Target, a DUF1820 family protein from Marinicella: MKTKSLYRINYITNADVYELYAQSVSSQDMLGFITLSDLLFEVNTQVVIDPVEERLKTEFEGVKTLHIPLHNVLKIEEVEQKQSCKIKALKAHNNITTLSPQPGTKP

Starting antibody Fv, numbered sequentially along each chain: VH: EVQLVQSGAEVKKPGESLKISCKASGYTFTDYLIGWVRQMPGKGLEWMGIIDPKTSTIRYSPSFQGQVTISADKSISTAYLQWSSLKASDTAMYYCARSDLKEPAFDYWGQGTLVTVSS VL: DIQMTQSPSSLSASVGDRVTITCQASQDIIDYLNWYQQKPGKAPKLLIYDADSLQTGVPSRFSGSGSGTDFTLTISSLQPEDIATYYCQQSDGSPPWTFGQGTKVEIK

Structure prediction before any mutation:
Amino acid sequence: MKTKSLYRINYITNADVYELYAQSVSSQDMLGFITLSDLLFEVNTQVVIDPVEERLKTEFEGVKTLHIPLHNVLKIEEVEQKQSCKIKALKAHNNITTLSPQPGTKP
Amino acid sequence: EVQLVQSGAEVKKPGESLKISCKASGYTFTDYLIGWVRQMPGKGLEWMGIIDPKTSTIRYSPSFQGQVTISADKSISTAYLQWSSLKASDTAMYYCARSDLKEPAFDYWGQGTLVTVSS
Amino acid sequence: DIQMTQSPSSLSASVGDRVTITCQASQDIIDYLNWYQQKPGKAPKLLIYDADSLQTGVPSRFSGSGSGTDFTLTISSLQPEDIATYYCQQSDGSPPWTFGQGTKVEIK
């Protein structure tokens, strides 16, 4: 049985919440960041393609690794199965608590 | 203002082809999805399918896969629903509606196109 | 496919009554549920999205609640212009984004 993990990550970018899937998640590559590798988008050679996932696949085309500021990460889940990636606008009253304040990046 | 204006009512015979249209205005056509919804006489709403005009990605309900064709022409901000061979059971009201990619709800609807198929 | 079941299929109530319509999903859809109003002879109109978010221009007597599989649309004080059929719709994940069968609301 293969032991490779599958992670579902929710994070804030440009007032949206992205839900992506990755096979590797690390906090050790860049201080104050979570690093995702092996981003997974539905590879569908025969059948129905999700419009949201198709746009996300295009957006992340050519991305080897994704570094997300820790304060933008909402949650990281280890899951058994991939579902469709999602984009959702933040609700006005949905107070998404970011992680603790962290050192700003230099200009 | 956002508007979806559909083509007029159709009276057809079984076996005829038909293409109905939904012209969008008041927003950037390629920023939103367009969905099609069937309502048979006296019945509820049925989700038929959607198209993403930007990528030309189409998704059909299993009940409608192979029964209709959804398309769009982004140069004129228009979506289409078409049949190659109409059946009497295709008699219904057909709505187009706009869906936000990020919040997939139909926030604007066309006025509907009544299609009547009878011998 | 996710199936959506509404209750009741129809109801009759008096002006001023509190009206409650329920919608049950065949699987967990978190809060990805929309409510529509359709008056006779008209196109549907979005009332509520994401279970509890009121669409712009919709009267505040309409509210939505619920998460997971069980959702409720409430009209706090029924008005004559609220005569319509109400539909829920799930929009969780990949399409199809299926509708409930509808609830017809009439005035006594």

All structures and changes in binding described here were computed predictions, not measurements.

## Round 1

VH T57L with VL S91F decreased predicted affinity. VH Thr57, in CDR-H2, had rested against target Ile49 and Pro51, while VL Ser91, in CDR-L3, had no steady contact. The variant could not be placed reliably, leaving the cause unresolved.

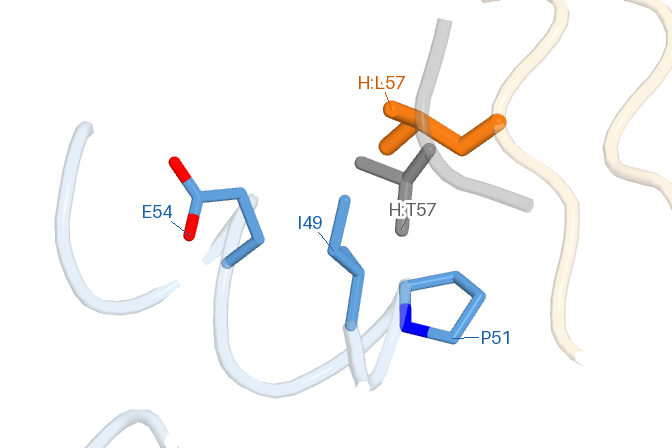
VH T57L near target Ile49, Pro51 and Glu54, with the old side chain gray, the new one orange and target residues blue. Dashes in these pictures mark polar contacts in a single prediction; only those that persist from model to model count as bonds in the text.

## Round 2

Combining VH D52Y and VL D92E gave a poorer predicted binder than the starting design. Both aspartates had formed salt bridges, VH Asp52 with target Arg55 and VL Asp92 with target Lys86. The new contacts were uncertain, but an uncharged tyrosine could not have kept the first bridge.

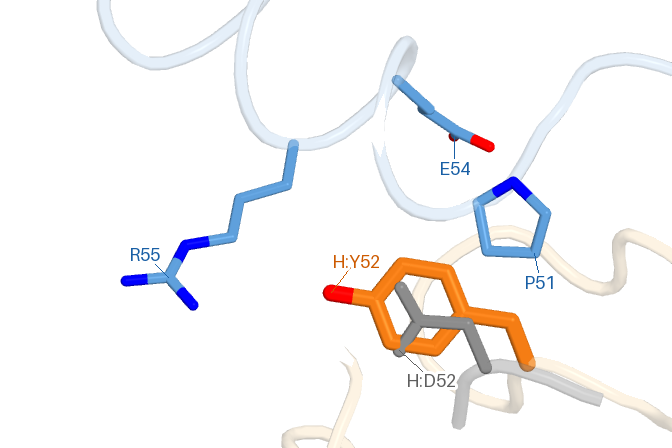
VH D52Y beside target Pro51, Glu54 and Arg55.

## Round 3

VH D52G and VL S94N produced a predicted loss. Glycine removed the carboxylate facing target Arg55, and asparagine replaced a serine that had hydrogen-bonded to target Asp50 and Ser84. No dependable model emerged, and either mutation could have been responsible.

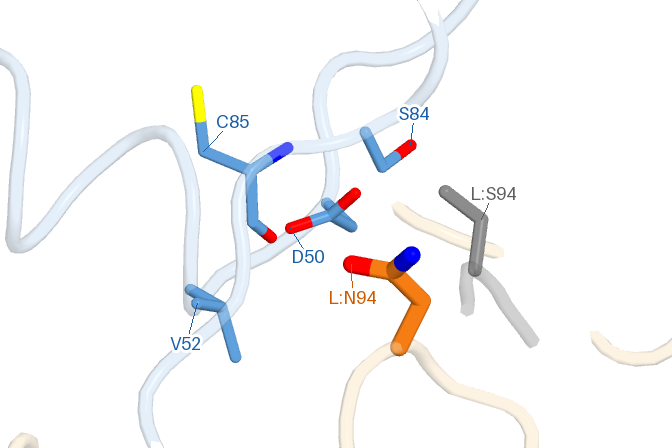
VL S94N near target Asp50, Val52, Ser84 and Cys85.

## Round 4

Predicted affinity decreased with VH L101Q and VL D92Q. VH Leu101, in CDR-H3, had lain against target Pro51, Val52 and Arg55. Although the new arrangement was unclear, polar glutamine may have suited that largely hydrophobic patch poorly, and VL Gln92 lacked the charge to pair with target Lys86.

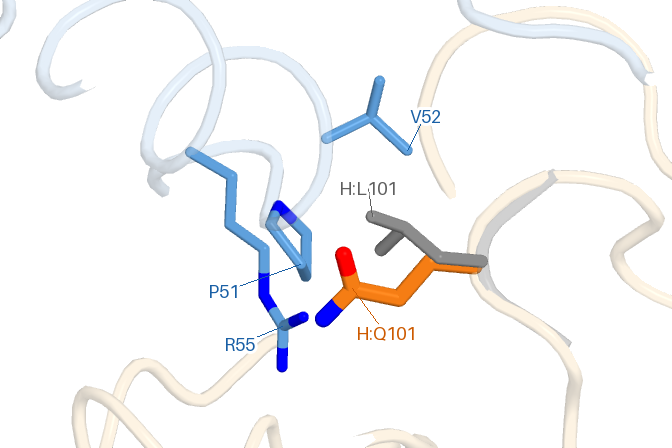
VH L101Q, overlaid on the earlier pose, with target Pro51, Val52 and Arg55.

## Round 5

VH K102D alone increased predicted affinity and became the running best. In CDR-H3, the lysine had formed a salt bridge with target Asp16 and contacted target Ile87 and Lys88. The aspartate still touched all three, despite sharing the charge of Asp16, and added packing and a backbone-to-backbone hydrogen bond with target Ala89.

The antibody shifted, and VH Glu103 traded its contact with target Ala89 for a salt bridge to target Lys88, while VH Leu33 and Leu101 left target Pro51. The shorter side chain may have let the loop settle against the target strand, outweighing the charge repulsion.

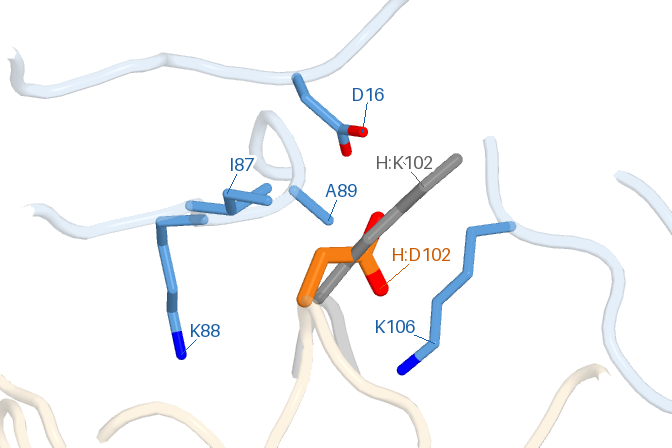
VH K102D near target Asp16, Ile87, Lys88 and Ala89, with the old binder overlaid on the new pose.

## Round 6

VH R59G with VH D102E was a poorer predicted binder than the running best. VH Arg59 had packed against target Val48, which glycine only grazed. VH Glu102 remained near the negative charge of target Asp16 but lost the packing and backbone bond with target Ala89, suggesting that its extra length fitted less well.

The pose moved, breaking the salt bridges from VH Glu103 and VL Asp50 to target Lys88. New contacts with target Val48 and Pro51 apparently did not compensate.

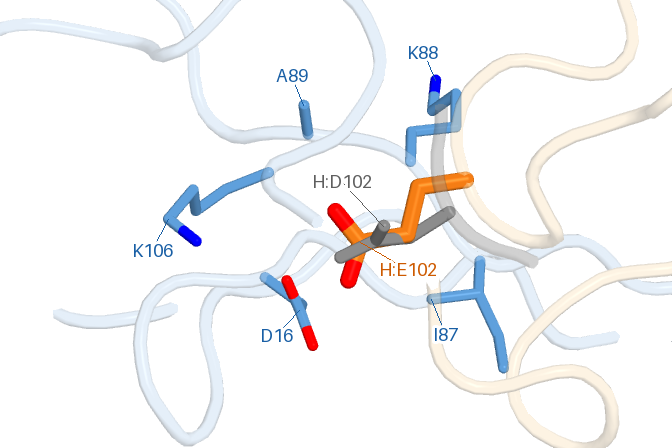
VH D102E beside target Asp16, Ile87, Lys88 and Ala89.

## Round 7

VH T55F and VL G93R caused a large predicted loss. VH Thr55 had only brushed target Arg55, as VL Gly93 had target Lys86. Placing arginine near that lysine may have introduced repulsion, though the complex was too uncertain to confirm this.

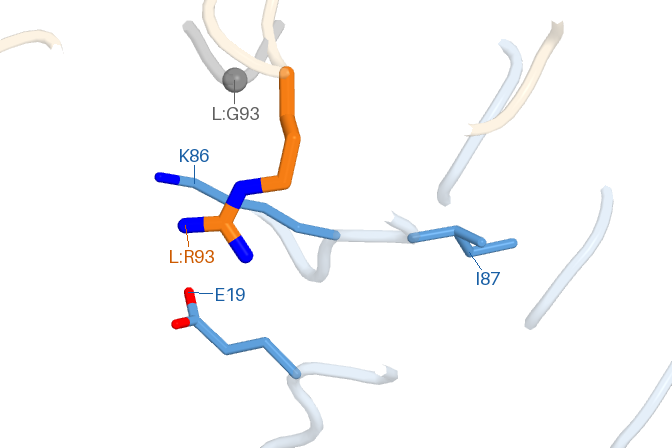
VL G93R, overlaid on the earlier pose, with target Glu19, Lys86 and Ile87.

## Round 8

With VH T55D and VL S53K, predicted affinity decreased sharply. The original residues had made marginal contact with target Arg55 and Lys91, respectively. No reliable pose was found, but a lysine in CDR-L2 might have been repelled by target Lys91.

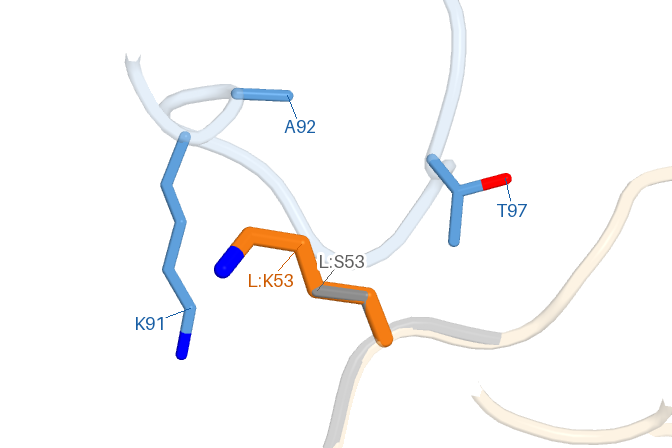
VL S53K, overlaid on the earlier pose, with target Lys91, Ala92 and Thr97.

## Round 9

Pairing VH Y27F with VH D102E yielded a far poorer predicted binder. VH Tyr27, in CDR-H1, had no persistent target contact, whereas VH Asp102 had lain along target Ile87 to Ala89. Glutamate may again have disturbed that fit, although the geometry was unresolved and an effect of Y27F on loop shape remained possible.

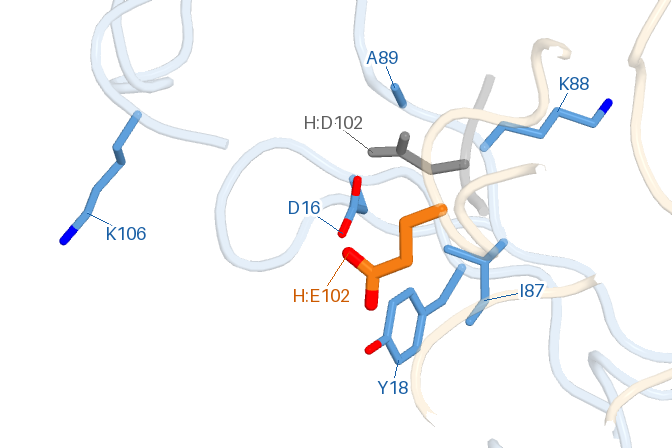
VH D102E among target Asp16, Tyr18, Ile87, Lys88 and Ala89.

## Round 10

VH K54L and VL G93N brought a predicted gain, and both were carried forward. VH Leu54 preserved packing against target Arg55 while removing a positive charge beside it. Where glycine had scarcely reached target Lys86, VL Asn93 contacted target Val52 and Lys86 and hydrogen-bonded to the backbone of target Ile87.

In the shifted pose, VH Arg59 paired with target Asp50 and VH Leu101 regained target Pro51, but VL Asp92 lost its bridge to target Lys86 and VH Asp102 left target Lys88. Relief of repulsion and the new hydrogen bond were both plausible contributors.

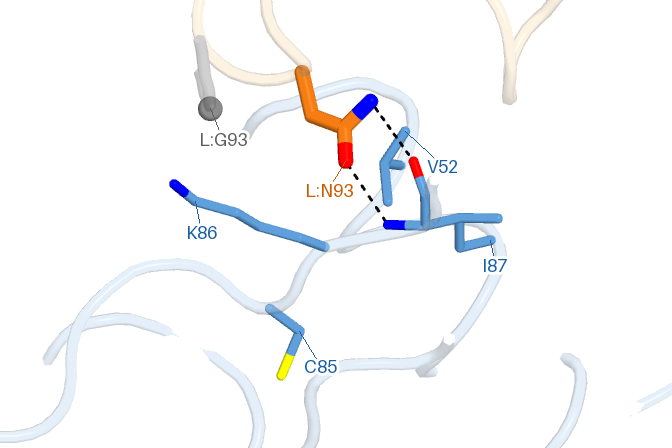
VL G93N with target Val52, Cys85, Lys86 and Ile87.

## Round 11

VH I50L together with VH D102N greatly decreased predicted affinity. VH Ile50 had made no steady contact, while VH Asp102 had held the backbone bond to target Ala89. Removing a negative charge near target Asp16 might have been expected to help, and without a trustworthy pose the contacts offered no explanation.

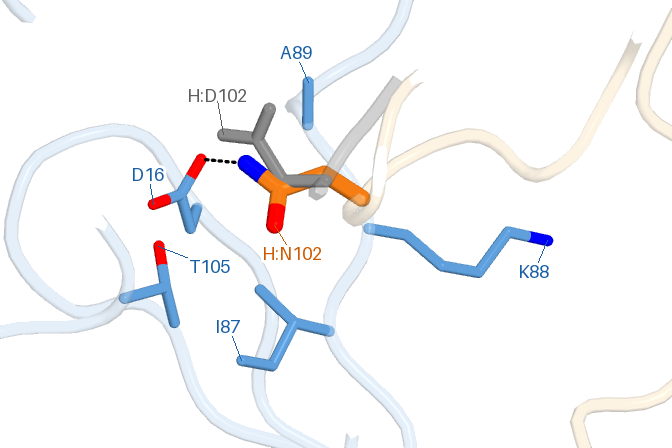
VH D102N near target Asp16, Ile87, Lys88 and Ala89.

## Round 12

VL D50E and VL S53G left predicted affinity essentially unchanged and were not kept. VL Glu50 reproduced the aspartate's salt bridge to target Lys88 and its packing and backbone hydrogen bond with target Lys91. Glycine gave up only a glancing contact with that same Lys91, consistent with the neutral result.

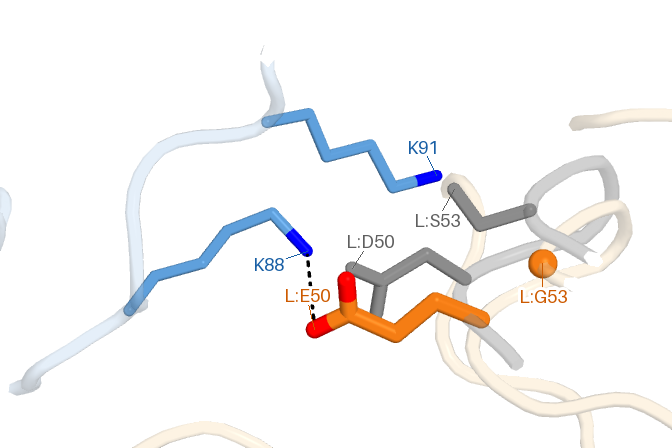
VL D50E and S53G beside target Lys88 and Lys91.

## Round 13

The variant carrying VH Y32D and VH T57N was a much poorer predicted binder. VH Tyr32 had lightly touched target Arg55, and VH Thr57 had sat against target Pro51. The new contacts could not be established, but asparagine may have matched the proline ring less well than branched threonine.

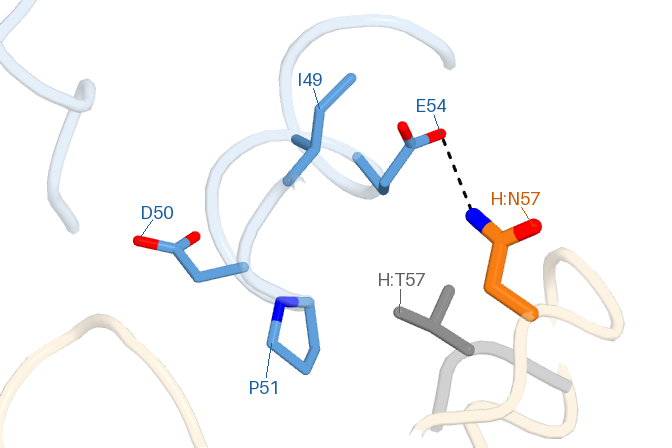
VH T57N near target Ile49, Asp50, Pro51 and Glu54.

## Round 14

VH T30H and VH D31N, neighbours in CDR-H1, led to a large predicted loss. The backbone of VH Thr30 had hydrogen-bonded to target Arg55, with VH Asp31 just within reach of it. A changed loop shape or the lost negative charge could have mattered, but the model was inconclusive.

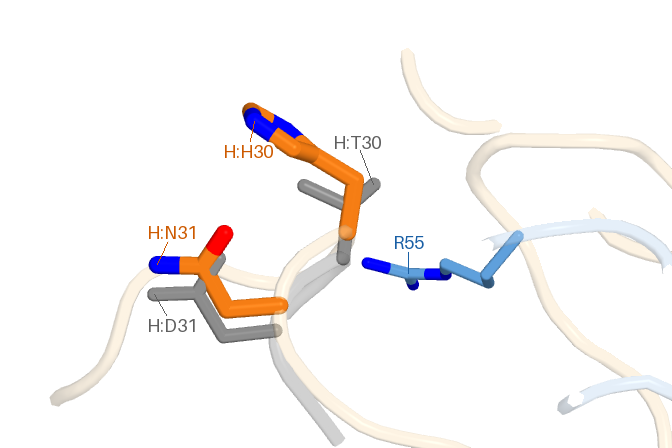
VH T30H and D31N beside target Arg55.

## Round 15

VH E103R with VL P95S increased predicted affinity and became the running best. VH Glu103 had formed a salt bridge with target Lys88, and VL Pro95 had skimmed target Asp50 and Pro51. Neither replacement made steady contact, so their own interactions did not explain the gain.

Elsewhere, VL Asp92 recovered its bridge to target Lys86, VH Asp102 returned to target Lys88, and VH Thr57 replaced VH Thr55 against target Glu54. VH Leu101 lost target Pro51, and VL Asn93 lost target Val52. The benefit may therefore have been indirect.

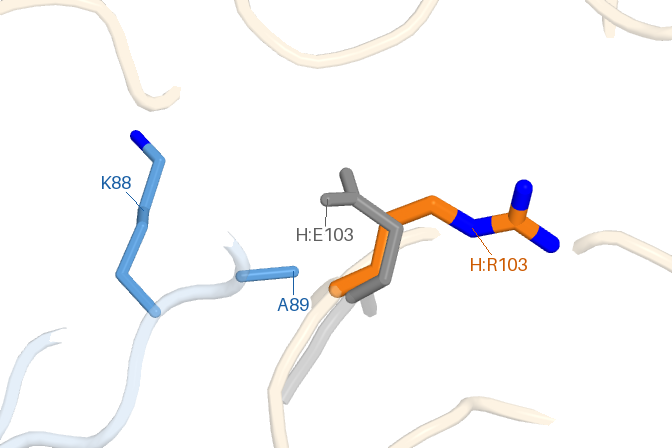
VH E103R near target Lys88 and Ala89.

## Final design

The best design overall came from round 15 and carried VH K54L, K102D and E103R with VL G93N and P95S. It was a far better predicted binder than the start, with an interface modelled at moderate confidence.

Final sequence: VH: EVQLVQSGAEVKKPGESLKISCKASGYTFTDYLIGWVRQMPGKGLEWMGIIDPLTSTIRYSPSFQGQVTISADKSISTAYLQWSSLKASDTAMYYCARSDLDRPAFDYWGQGTLVTVSS VL: DIQMTQSPSSLSASVGDRVTITCQASQDIIDYLNWYQQKPGKAPKLLIYDADSLQTGVPSRFSGSGSGTDFTLTISSLQPEDIATYYCQQSDNSSPWTFGQGTKVEIK

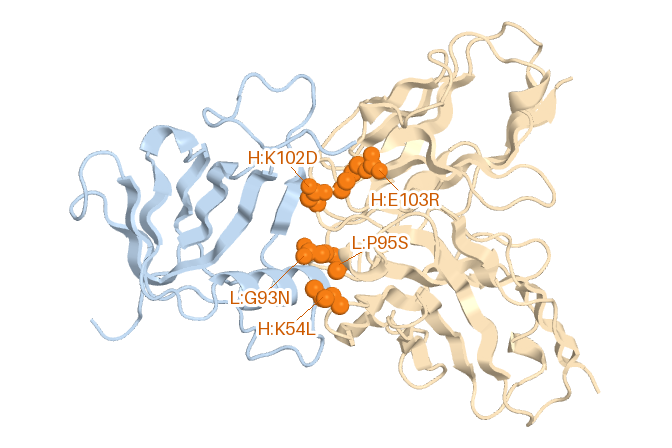
The final complex, with the target pale blue, the binder pale orange and side chains that differ from the start as orange spheres.

The predictions favored acidic side chains facing target Lys86, Lys88 and Lys91, supplied by VL Asp31, Asp50, Asp52 and Asp92, with glutamate tolerated at VL position 50. Nearby, polar VL Asn93 and Ser94 hydrogen-bonded along target Gln83 to Lys86. Aspartate at VH position 102, bonded through its backbone to target Ala89, provided the only gain traced to a single mutation.

Around target Arg55, the favored arrangement combined acidic VH Asp52, the backbone of VH Thr30, and hydrophobic VH Leu54 and Leu101. VH Leu33 and Thr57 covered target Pro51, while basic VH Arg59 paired with target Asp50.

The predictions argued against replacing VH Asp52, Thr57, Leu101 or Asp102, altering CDR-H1, or adding positive charge at VL positions 53 and 93 beside the target's lysines. Each of these cautions rested on paired mutations and remained tentative.